Student: Which surface of the target does this binder cover? The target is a DNA-binding transcriptional regulator of the ArsR family, from Rhodospirillaceae, and the binder is a minibinder built from three helices.

Target sequence: MNVNVDRLHEHTARAAALLKALGNDRRLLILCSLVDGEKTVGELETKVGLGQSALSQHLARLRRDGLVATRRAAQHIHYRLASTDVLAVIETLAALYCPGGAGPDGLMRGGPPEAPGETAPKGGG
Starting binder sequence: MSKEFKKKILREVLRLMAERVRSKYGKDEAIRFLEALREELEEDDDEDVDDILDVLEEVLEELKNQ

The predicted pose of the binder on its target:
Amino acid sequence: MNVNVDRLHEHTARAAALLKALGNDRRLLILCSLVDGEKTVGELETKVGLGQSALSQHLARLRRDGLVATRRAAQHIHYRLASTDVLAVIETLAALYCPGGAGPDGLMRGGPPEAPGETAPKGGG
Amino acid sequence: MSKEFKKKILREVLRLMAERVRSKYGKDEAIRFLEALREELEEDDDEDVDDILDVLEEVLEELKNQ
């Protein structure tokens, strides 16, 4: 059970599916939104800014491609990234291109965001 | 999202995949991985693969020149 990026070279079909999903604006944003944990459809609607019908179609494609999985908890279905291999790739991208808290729309609004790593040297502030 | 930004994302991911394979298994295995991935994508008539193939060729050439 290898949980790092090198497992993807052993599964070229999954690597191809992941690359195709990364080229789709909505599916990329969904994957980024799942990097910090499982989410329900409602939480994803809010983070991604899609209506339920459109979001459900993207989620079905991602699930079919083996990129997300579901878990039922009480009365809700939670979506998560399907494997730690997928998580490792998306986590790296999220750190560079979809800063948390800055808003899920960052990927959808145009060019890449500025590097957020330049904080004032105030410390702990 | 612009086509340029999508290609930048694809390039970073392909480089990450290739570097991980190269670091653990060597340059030849990383090349074979990318070549197998290229074959998989070329047999897919999905229009989204053209940008992926462009970037894959770039990364493959970078790797072969190392």

Tutor: It covers a mostly greasy face made by two stretches of helix. One runs from about Arg7 to Asp25 of the target and offers Leu8, Leu18, Leu19 and Leu22, with small alanines at 13, 15 and 16. The other runs from Thr84 to Tyr97 and adds Val89, Leu93 and Tyr97. Charged residues, Lys20, Asp25 and Asp85, sit among them. The binder's helix 1 touches both stretches, while helix 2 lies along the first. The structures are models, and each verdict on binding is computed from how the modelled interface scores; nothing here is measured, so real binding remains unknown.

Student: Take the first design. It puts leucine in place of Phe33, on helix 2, and glutamate in place of Val49, on helix 3. How does it compare with the parent?

Tutor: It is a poorer predicted binder, so the parent stays as it is. Phe33 touches the target's Leu8, His9 and Thr12, whereas Leu33 keeps only Leu8. At 49, both valine and glutamate rest against the target's Lys20, and the opposite charge brings no listed salt bridge. The likely reason is that leucine is smaller than phenylalanine and covers less of the surface, though the two mutations are not separated.

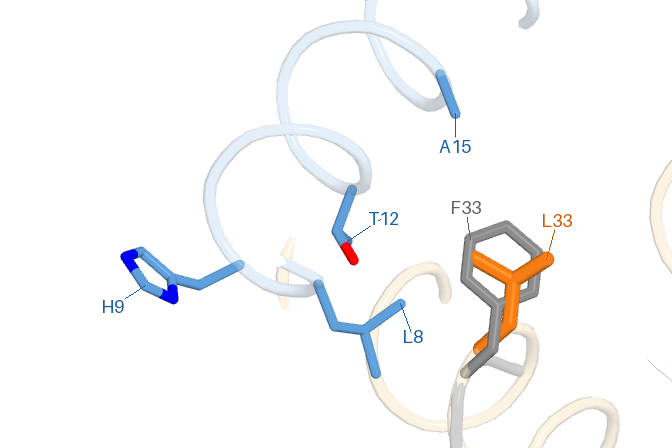
Leucine in place of Phe33 on the binder, with the old side chain in gray, the new one in orange and target residues Leu8, His9, Thr12 and Ala15 in blue. Throughout, dashed lines are the polar contacts of just the one model drawn; only those that persist from model to model count as bonds in the text.

Student: The next design has tyrosine in place of Leu10 and arginine in place of Lys24, both on helix 1. What happens?

Tutor: The calculation favors it by a large margin, and both mutations carry forward into a new parent. Leu10 touches the target's Leu19; Tyr10 keeps that contact and adds Gly23. Position 24 has no lasting contact with either side chain. Elsewhere, the binder's Arg20 now forms a salt bridge with the target's Asp85. A larger, aromatic side chain at 10 probably covers more of the surface, but the pair was tested together.

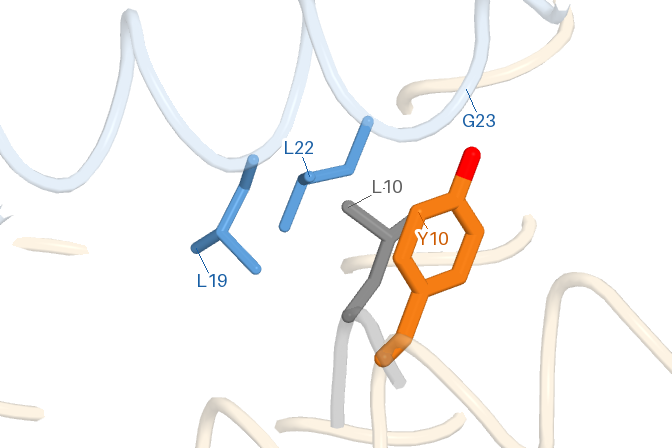
Tyrosine in place of Leu10 on the binder, beside target residues Leu19, Leu22 and Gly23.

Student: Now three mutations on that parent: glutamate in place of Tyr10, methionine in place of Glu29 and threonine in place of Phe33. The last two are on helix 2.

Tutor: This is a far poorer predicted binder, and the parent is kept. Glu10 makes only faint contact with Leu19 and Gly23. Thr33 holds on to Leu8 but gives up His11, Thr12 and Ala15. Met29 picks up Leu8, and the binder's Lys6 gains a salt bridge with Asp25, yet neither makes up the difference. Two aromatic side chains have been exchanged for a charged one and a small polar one, which probably suits a greasy surface badly. How much each contributes can't be told.

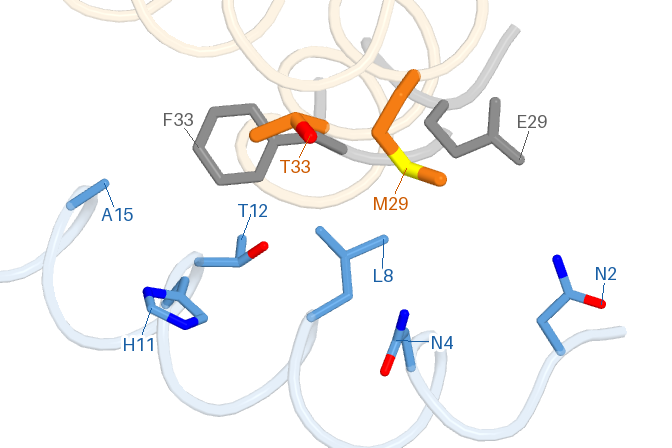
Threonine in place of Phe33 and methionine in place of Glu29 on the binder, with target residues Asn2, Asn4, Leu8, His11, Thr12 and Ala15.

Student: What about arginine in place of Lys8 and alanine in place of Val13, on helix 1, with valine in place of Ala36 on helix 2?

Tutor: It is favored by the calculation, and all three mutations join the parent. The contacts don't show why. Arg8 only grazes the target's Tyr97. Ala13 is smaller than valine, and its hold on Leu19, Leu22, Val89 and Leu93 becomes faint. Val36 touches Thr12, just as Ala36 does. The gain belongs to the set, with no one mutation singled out.

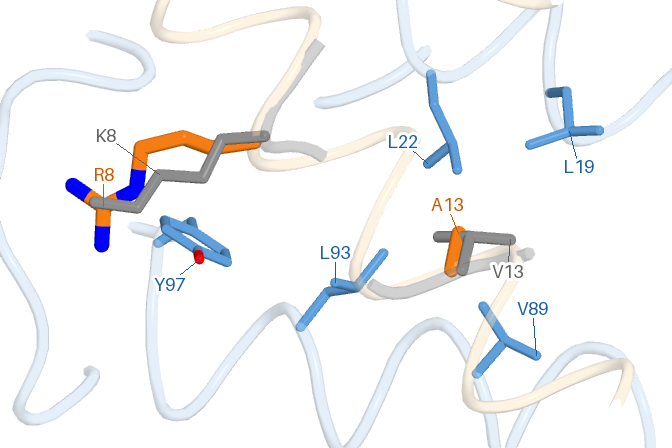
Alanine in place of Val13 and arginine in place of Lys8 on the binder, near target residues Leu19, Leu22, Val89, Leu93 and Tyr97.

Student: From there, one design has proline in place of Met1, in the leading loop, threonine in place of Glu12 on helix 1, and valine in place of Glu29 on helix 2.

Tutor: No real change is predicted, so the parent stands. Met1 rests on the target's Asp25, and Pro1 loses that contact. Glu12 lies against Tyr97; Thr12 hydrogen-bonds to Tyr97 and also reaches Leu93. Val29 just brushes Leu8. The end of the chain seems to matter little here, although small gains and losses could be canceling.

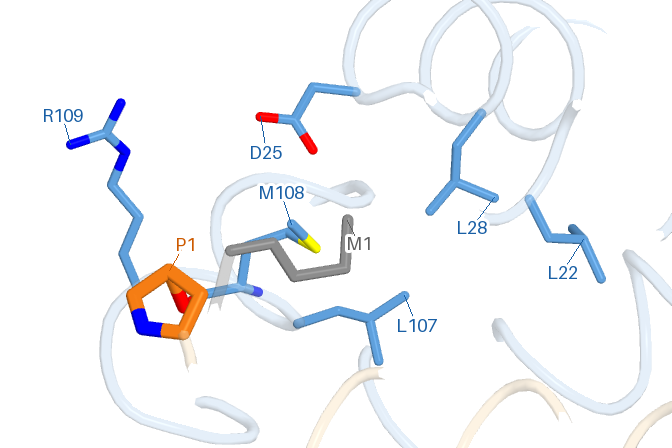
Proline in place of Met1 on the binder, with target residues Leu22, Asp25, Leu28, Leu107, Met108 and Arg109.

Student: And asparagine in place of Phe5 with methionine in place of Glu12, both on helix 1?

Tutor: The two designs come out level, and neither mutation is kept. Phe5 sits on the target's Tyr97, while Asn5 has no lasting contact. Met12 swaps Tyr97 for Leu93 and Leu96, a greasy side chain meeting greasy neighbors. One contact goes as others arrive, which may be why the prediction hardly moves.

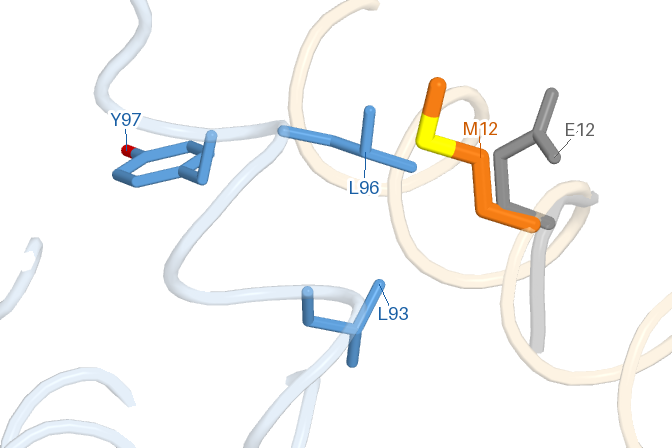
Methionine in place of Glu12 on the binder, facing target residues Leu93, Leu96 and Tyr97.

Student: Next come four mutations: arginine in place of Lys3, lysine in place of Arg8 and glutamine in place of Tyr25, all on helix 1, and valine in place of Glu29 on helix 2.

Tutor: Predicted binding is about the same, and the parent carries on. Tyr25 touches the target's Asn2 and Val3, near the start of its chain; Gln25 only skims Asn4. Lys8 rests against Tyr97 and hydrogen-bonds to it through its own backbone, where Arg8 barely reaches. Positions 3 and 29 have no lasting contact before or after. The contacts at 25 look expendable, at least in this company.

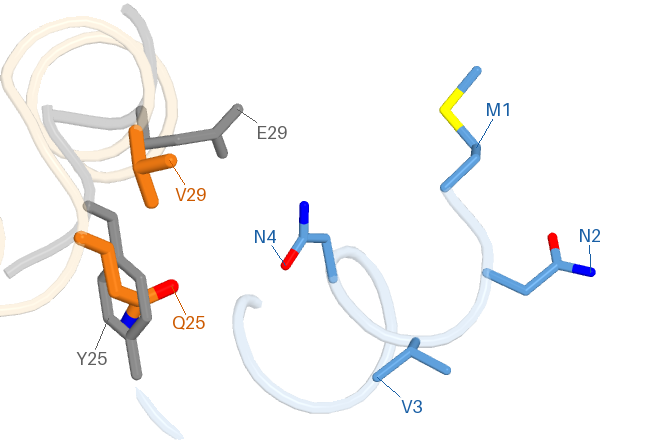
Glutamine in place of Tyr25 and valine in place of Glu29 on the binder, with target residues Met1, Asn2, Val3 and Asn4.

Student: Another set of four: proline in place of Met1, methionine in place of Phe5, valine in place of Glu29, and arginine in place of Glu40 on helix 2.

Tutor: The calculation sees little to choose between this design and the parent, which remains. Pro1 keeps its contact with Asp25 this time, and Met5 stays on Tyr97 as phenylalanine does. Val29 touches Val3 of the target. Glu40 rests on Ala13, and the longer Arg40 adds Ala16. The old contacts largely survive, which fits a flat result.

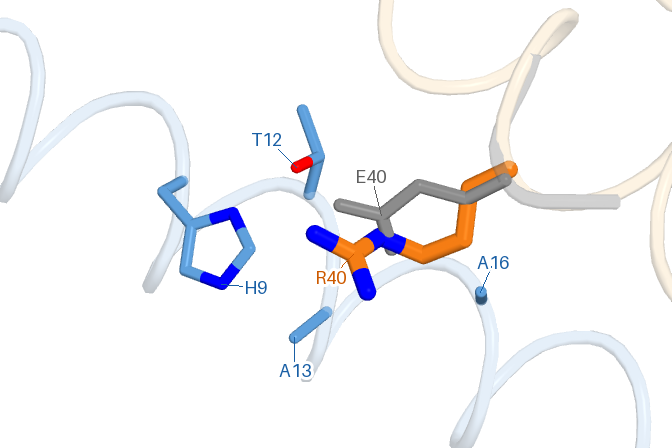
Arginine in place of Glu40 on the binder, with target residues His9, Thr12, Ala13 and Ala16.

Student: Then methionine in place of Tyr25, on helix 1, and tryptophan in place of Leu37, in the middle of helix 2.

Tutor: This one is strongly disfavored by the calculation, so the parent is unchanged. Leu37 lies against the target's Thr12, Ala15, Ala16 and Leu19. Trp37 keeps Thr12 and Ala15, and its side chain hydrogen-bonds to the backbone of Thr12, but Ala16 and Leu19 are lost. Phe33 also loses Ala15, and Met17 loses Leu18. Met25 has no lasting contact. Tryptophan is probably too bulky for this spot, though the change at 25 can't be ruled out as a contributor.

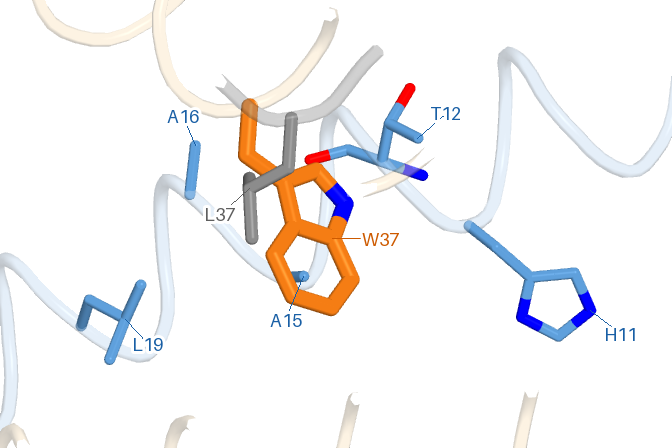
Tryptophan in place of Leu37 on the binder, against target residues His11, Thr12, Ala15, Ala16 and Leu19.

Student: What follows from histidine in place of Arg8, asparagine in place of Tyr10, alanine in place of Arg32 on helix 2, and leucine in place of Ile52 on helix 3?

Tutor: A poorer predicted binder follows, and none of the four is kept. Asn10 only grazes Leu19 and Leu22, and the contact with Gly23 is gone. Ala32 scarcely reaches Leu8, which Arg32 touches. Leu52 keeps Leu19 but drops Lys20, and His8 has no lasting contact. The binder's Arg20 also loses its contact with Asp85. Asparagine is smaller and more polar than tyrosine, a plausible part of the cost, but four changes share it.

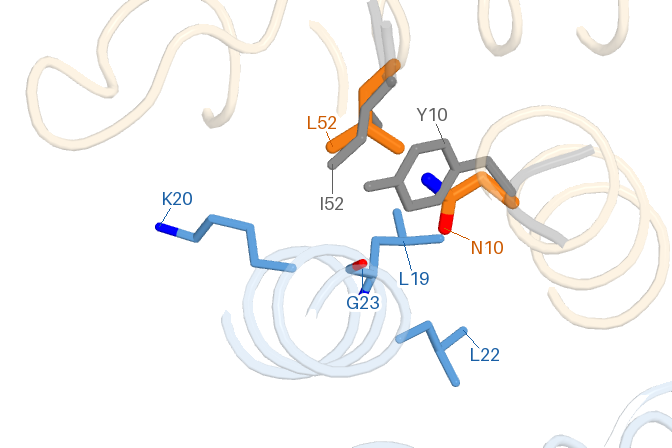
Asparagine in place of Tyr10 and leucine in place of Ile52 on the binder, with target residues Leu19, Lys20, Leu22 and Gly23.

Student: Suppose position 10 is greasy but not aromatic: isoleucine in place of Tyr10, along with methionine in place of Leu41 on helix 2.

Tutor: The parent is the better predicted binder of the two, and it stays. Ile10 makes only weak contact with Leu19 and Gly23. Met41 actually gains, touching Leu19 and Lys20 as well as the Ala16 that Leu41 already meets. Lys6 forms a salt bridge with Asp25, while Arg20 loses Asp85. Isoleucine is greasy but smaller than tyrosine, so size or aromatic character may be what counts at 10. Methionine at 41 is not cleared of blame.

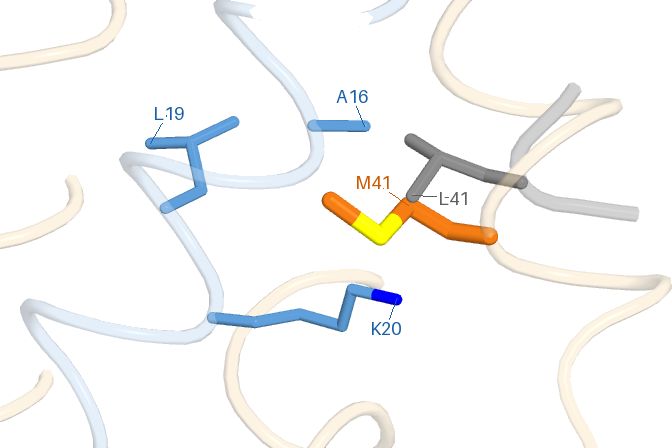
Methionine in place of Leu41 on the binder, beside target residues Ala16, Leu19 and Lys20.

Student: Now alanine in place of Lys6, aspartate in place of Glu12 and glutamine in place of Met17, on helix 1, plus leucine in place of Glu40 on helix 2.

Tutor: Predicted binding holds steady, with the parent retained. Gln17 keeps Ala15 but gives up Leu18 and Leu19, which Met17 covers. Ala6 loses a faint touch on Gly23. Asp12 hydrogen-bonds to Tyr97, and Leu40 adds Thr12 to Ala13. The contacts lost at 17 might have been expected to cost more; perhaps the gain at 40 offsets them.

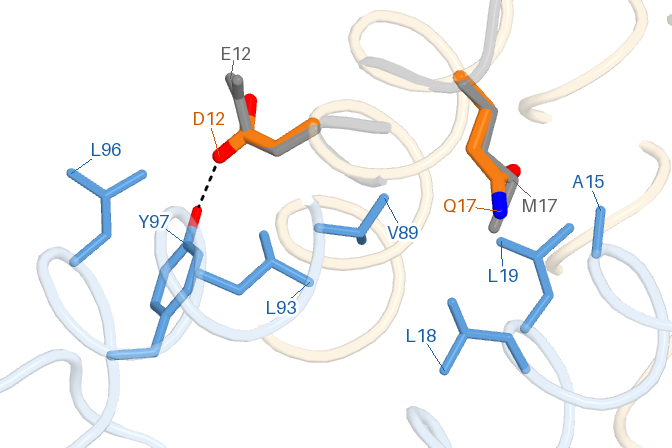
Glutamine in place of Met17 and aspartate in place of Glu12 on the binder, with target residues Ala15, Leu18, Leu19, Val89, Leu93, Leu96 and Tyr97.

Student: How does glutamine in place of Ile9 fare, with isoleucine in place of Glu12? Both are on helix 1.

Tutor: It scarcely shifts the prediction, and the parent remains. Ile9 lies on the target's Leu22 and Tyr97. Gln9 touches Leu93 instead, and its side chain hydrogen-bonds to the backbone of Leu22. Ile12 trades Tyr97 for Leu93 and Leu96. A polar side chain at 9 seems bearable when it finds a hydrogen bond and position 12 turns greasy.

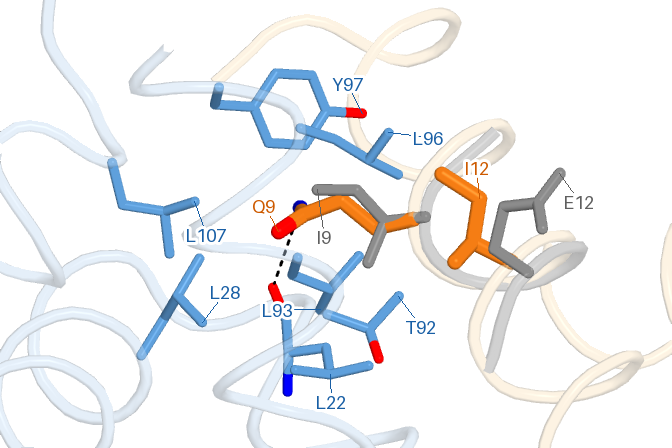
Glutamine in place of Ile9 and isoleucine in place of Glu12 on the binder, with target residues Leu22, Leu28, Thr92, Leu93, Leu96, Tyr97 and Leu107.

Student: Back to position 37, this time with valine in place of Leu37, and arginine in place of Lys6.

Tutor: The calculation rates it on a par with the parent, which is kept. Val37 still touches Thr12 and Ala16 but lets go of Ala15 and Leu19. Arg6 makes firmer contact with Gly23 than Lys6 does. Valine is slightly smaller than leucine and just as greasy, so the spot appears to accept a modest trim.

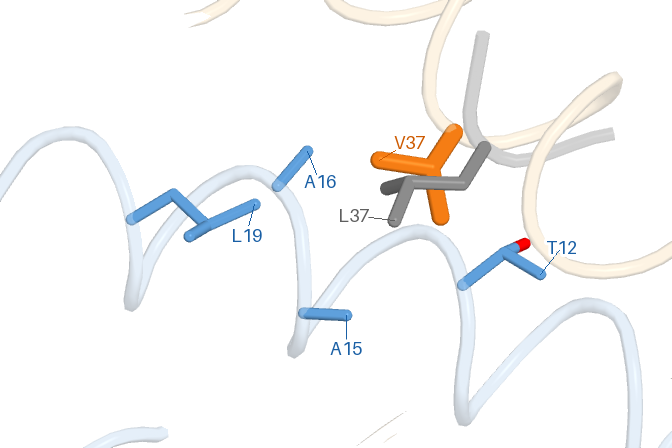
Valine in place of Leu37 on the binder, with target residues Thr12, Ala15, Ala16 and Leu19.

Student: Next, tyrosine in place of Phe5 on helix 1, with phenylalanine in place of Arg32 and lysine in place of Glu40 on helix 2.

Tutor: There is no clear difference in predicted binding, and the parent goes on unaltered. Tyr5 keeps Tyr97 and adds Gly110, including a hydrogen bond from its side chain to that residue's backbone. Phe32 stays on Leu8, as arginine does. Lys40 shifts from Ala13 to Thr12. The added contacts at 5 bring no visible benefit, and the model doesn't show why.

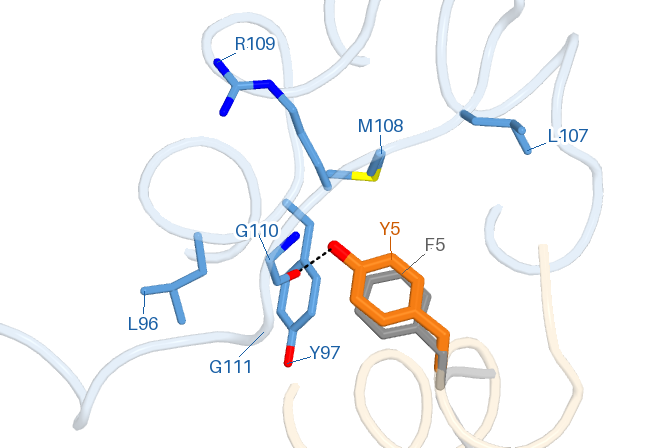
Tyrosine in place of Phe5 on the binder, near target residues Leu96, Tyr97, Leu107, Met108, Arg109, Gly110 and Gly111.

Student: And valine in place of Phe5, methionine in place of Glu12, and threonine in place of Asp44, in the loop after helix 2?

Tutor: The result is another near match, leaving the parent in place. Val5 loses Tyr97, while Met12 touches Leu93, Leu96 and Tyr97. Asp44 forms a salt bridge with the target's Lys20; Thr44 replaces it with a hydrogen bond. An uncharged polar side chain can still satisfy Lys20, which may soften the loss of charge.

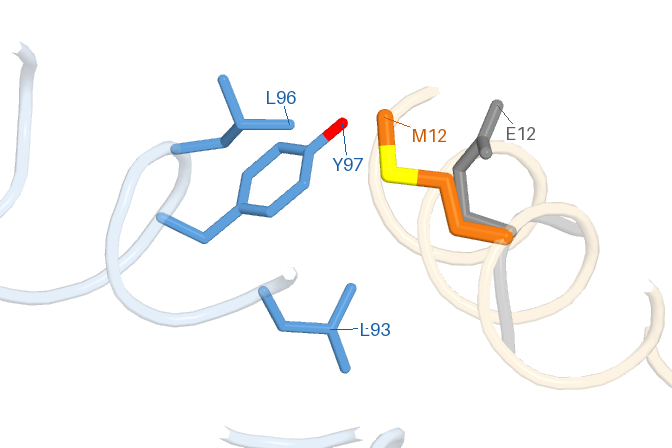
Methionine in place of Glu12 on the binder, in the design with Val5 and Thr44, facing target residues Leu93, Leu96 and Tyr97.

Student: Consider threonine in place of Glu12 and valine in place of Leu16, on helix 1, arginine in place of Glu40 on helix 2, and proline in place of Glu47 on helix 3.

Tutor: This is a better predicted binder than the parent, and all four mutations are carried forward. Val16 touches the target's Ala88, Val89 and Thr92, where Leu16 meets only Thr92. Thr12 moves from Tyr97 to Leu93. Arg40 adds Ala16 to Ala13, and its side chain hydrogen-bonds to the backbone of His9. Position 47 has no lasting contact either way. Threonine at 12 and arginine at 40 each appeared earlier in designs that came out level, so the gain may rest on Val16, Pro47 or the combination.

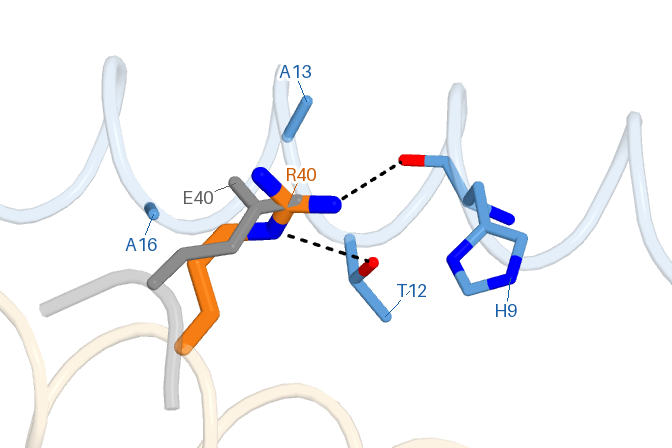
Arginine in place of Glu40 on the binder, with target residues His9, Thr12, Ala13 and Ala16.

Student: Where does that leave the overall best?

Tutor: That last design is the best of all, and a far better predicted binder than the starting one. In its model, Arg20 and Arg24 both form salt bridges with the target's Asp85.

Final binder sequence: MSKEFKKRIYRTALRVMAERVRSRYGKDEAIRFLEVLRERLEEDDDPDVDDILDVLEEVLEELKNQ

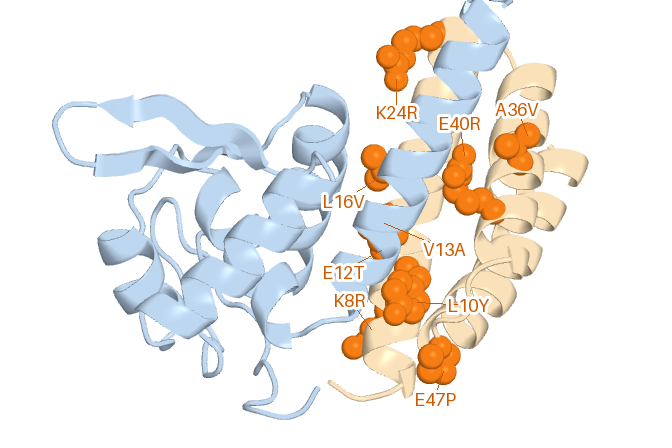
The whole final complex, with the target in pale blue, the binder in pale orange and the side chains that differ from the start as orange spheres.

Student: What, then, does this target want from a binder?

Tutor: The predictions favor aromatic side chains at 10 and 33. Tyr10 covers Leu19 and Gly23, and designs with glutamate, asparagine or isoleucine there all come out poorer. Phe33 covers Leu8, His11, Thr12 and Ala15, and designs with leucine or threonine do worse. Each of those designs carries other mutations, so the case is strong but not isolated.

Position 37 wants a mid-sized greasy side chain over Thr12 and Ala16: valine does about as well as leucine, while tryptophan appears in a far poorer design. Valine at 16, against Ala88 and Val89, belongs to the best design, though its own share is unproven. Positive charge at 20 and 24 suits Asp85, and a negative or polar side chain at 44 suits Lys20.

Positions 1, 5 and 12 tolerate much variety, so they are poor places to look for large gains. The things to avoid are a charged or small side chain at 10, a shrunken one at 33 and great bulk at 37. Nor should added contacts be read as proof of improvement: several designs gain them without any predicted benefit.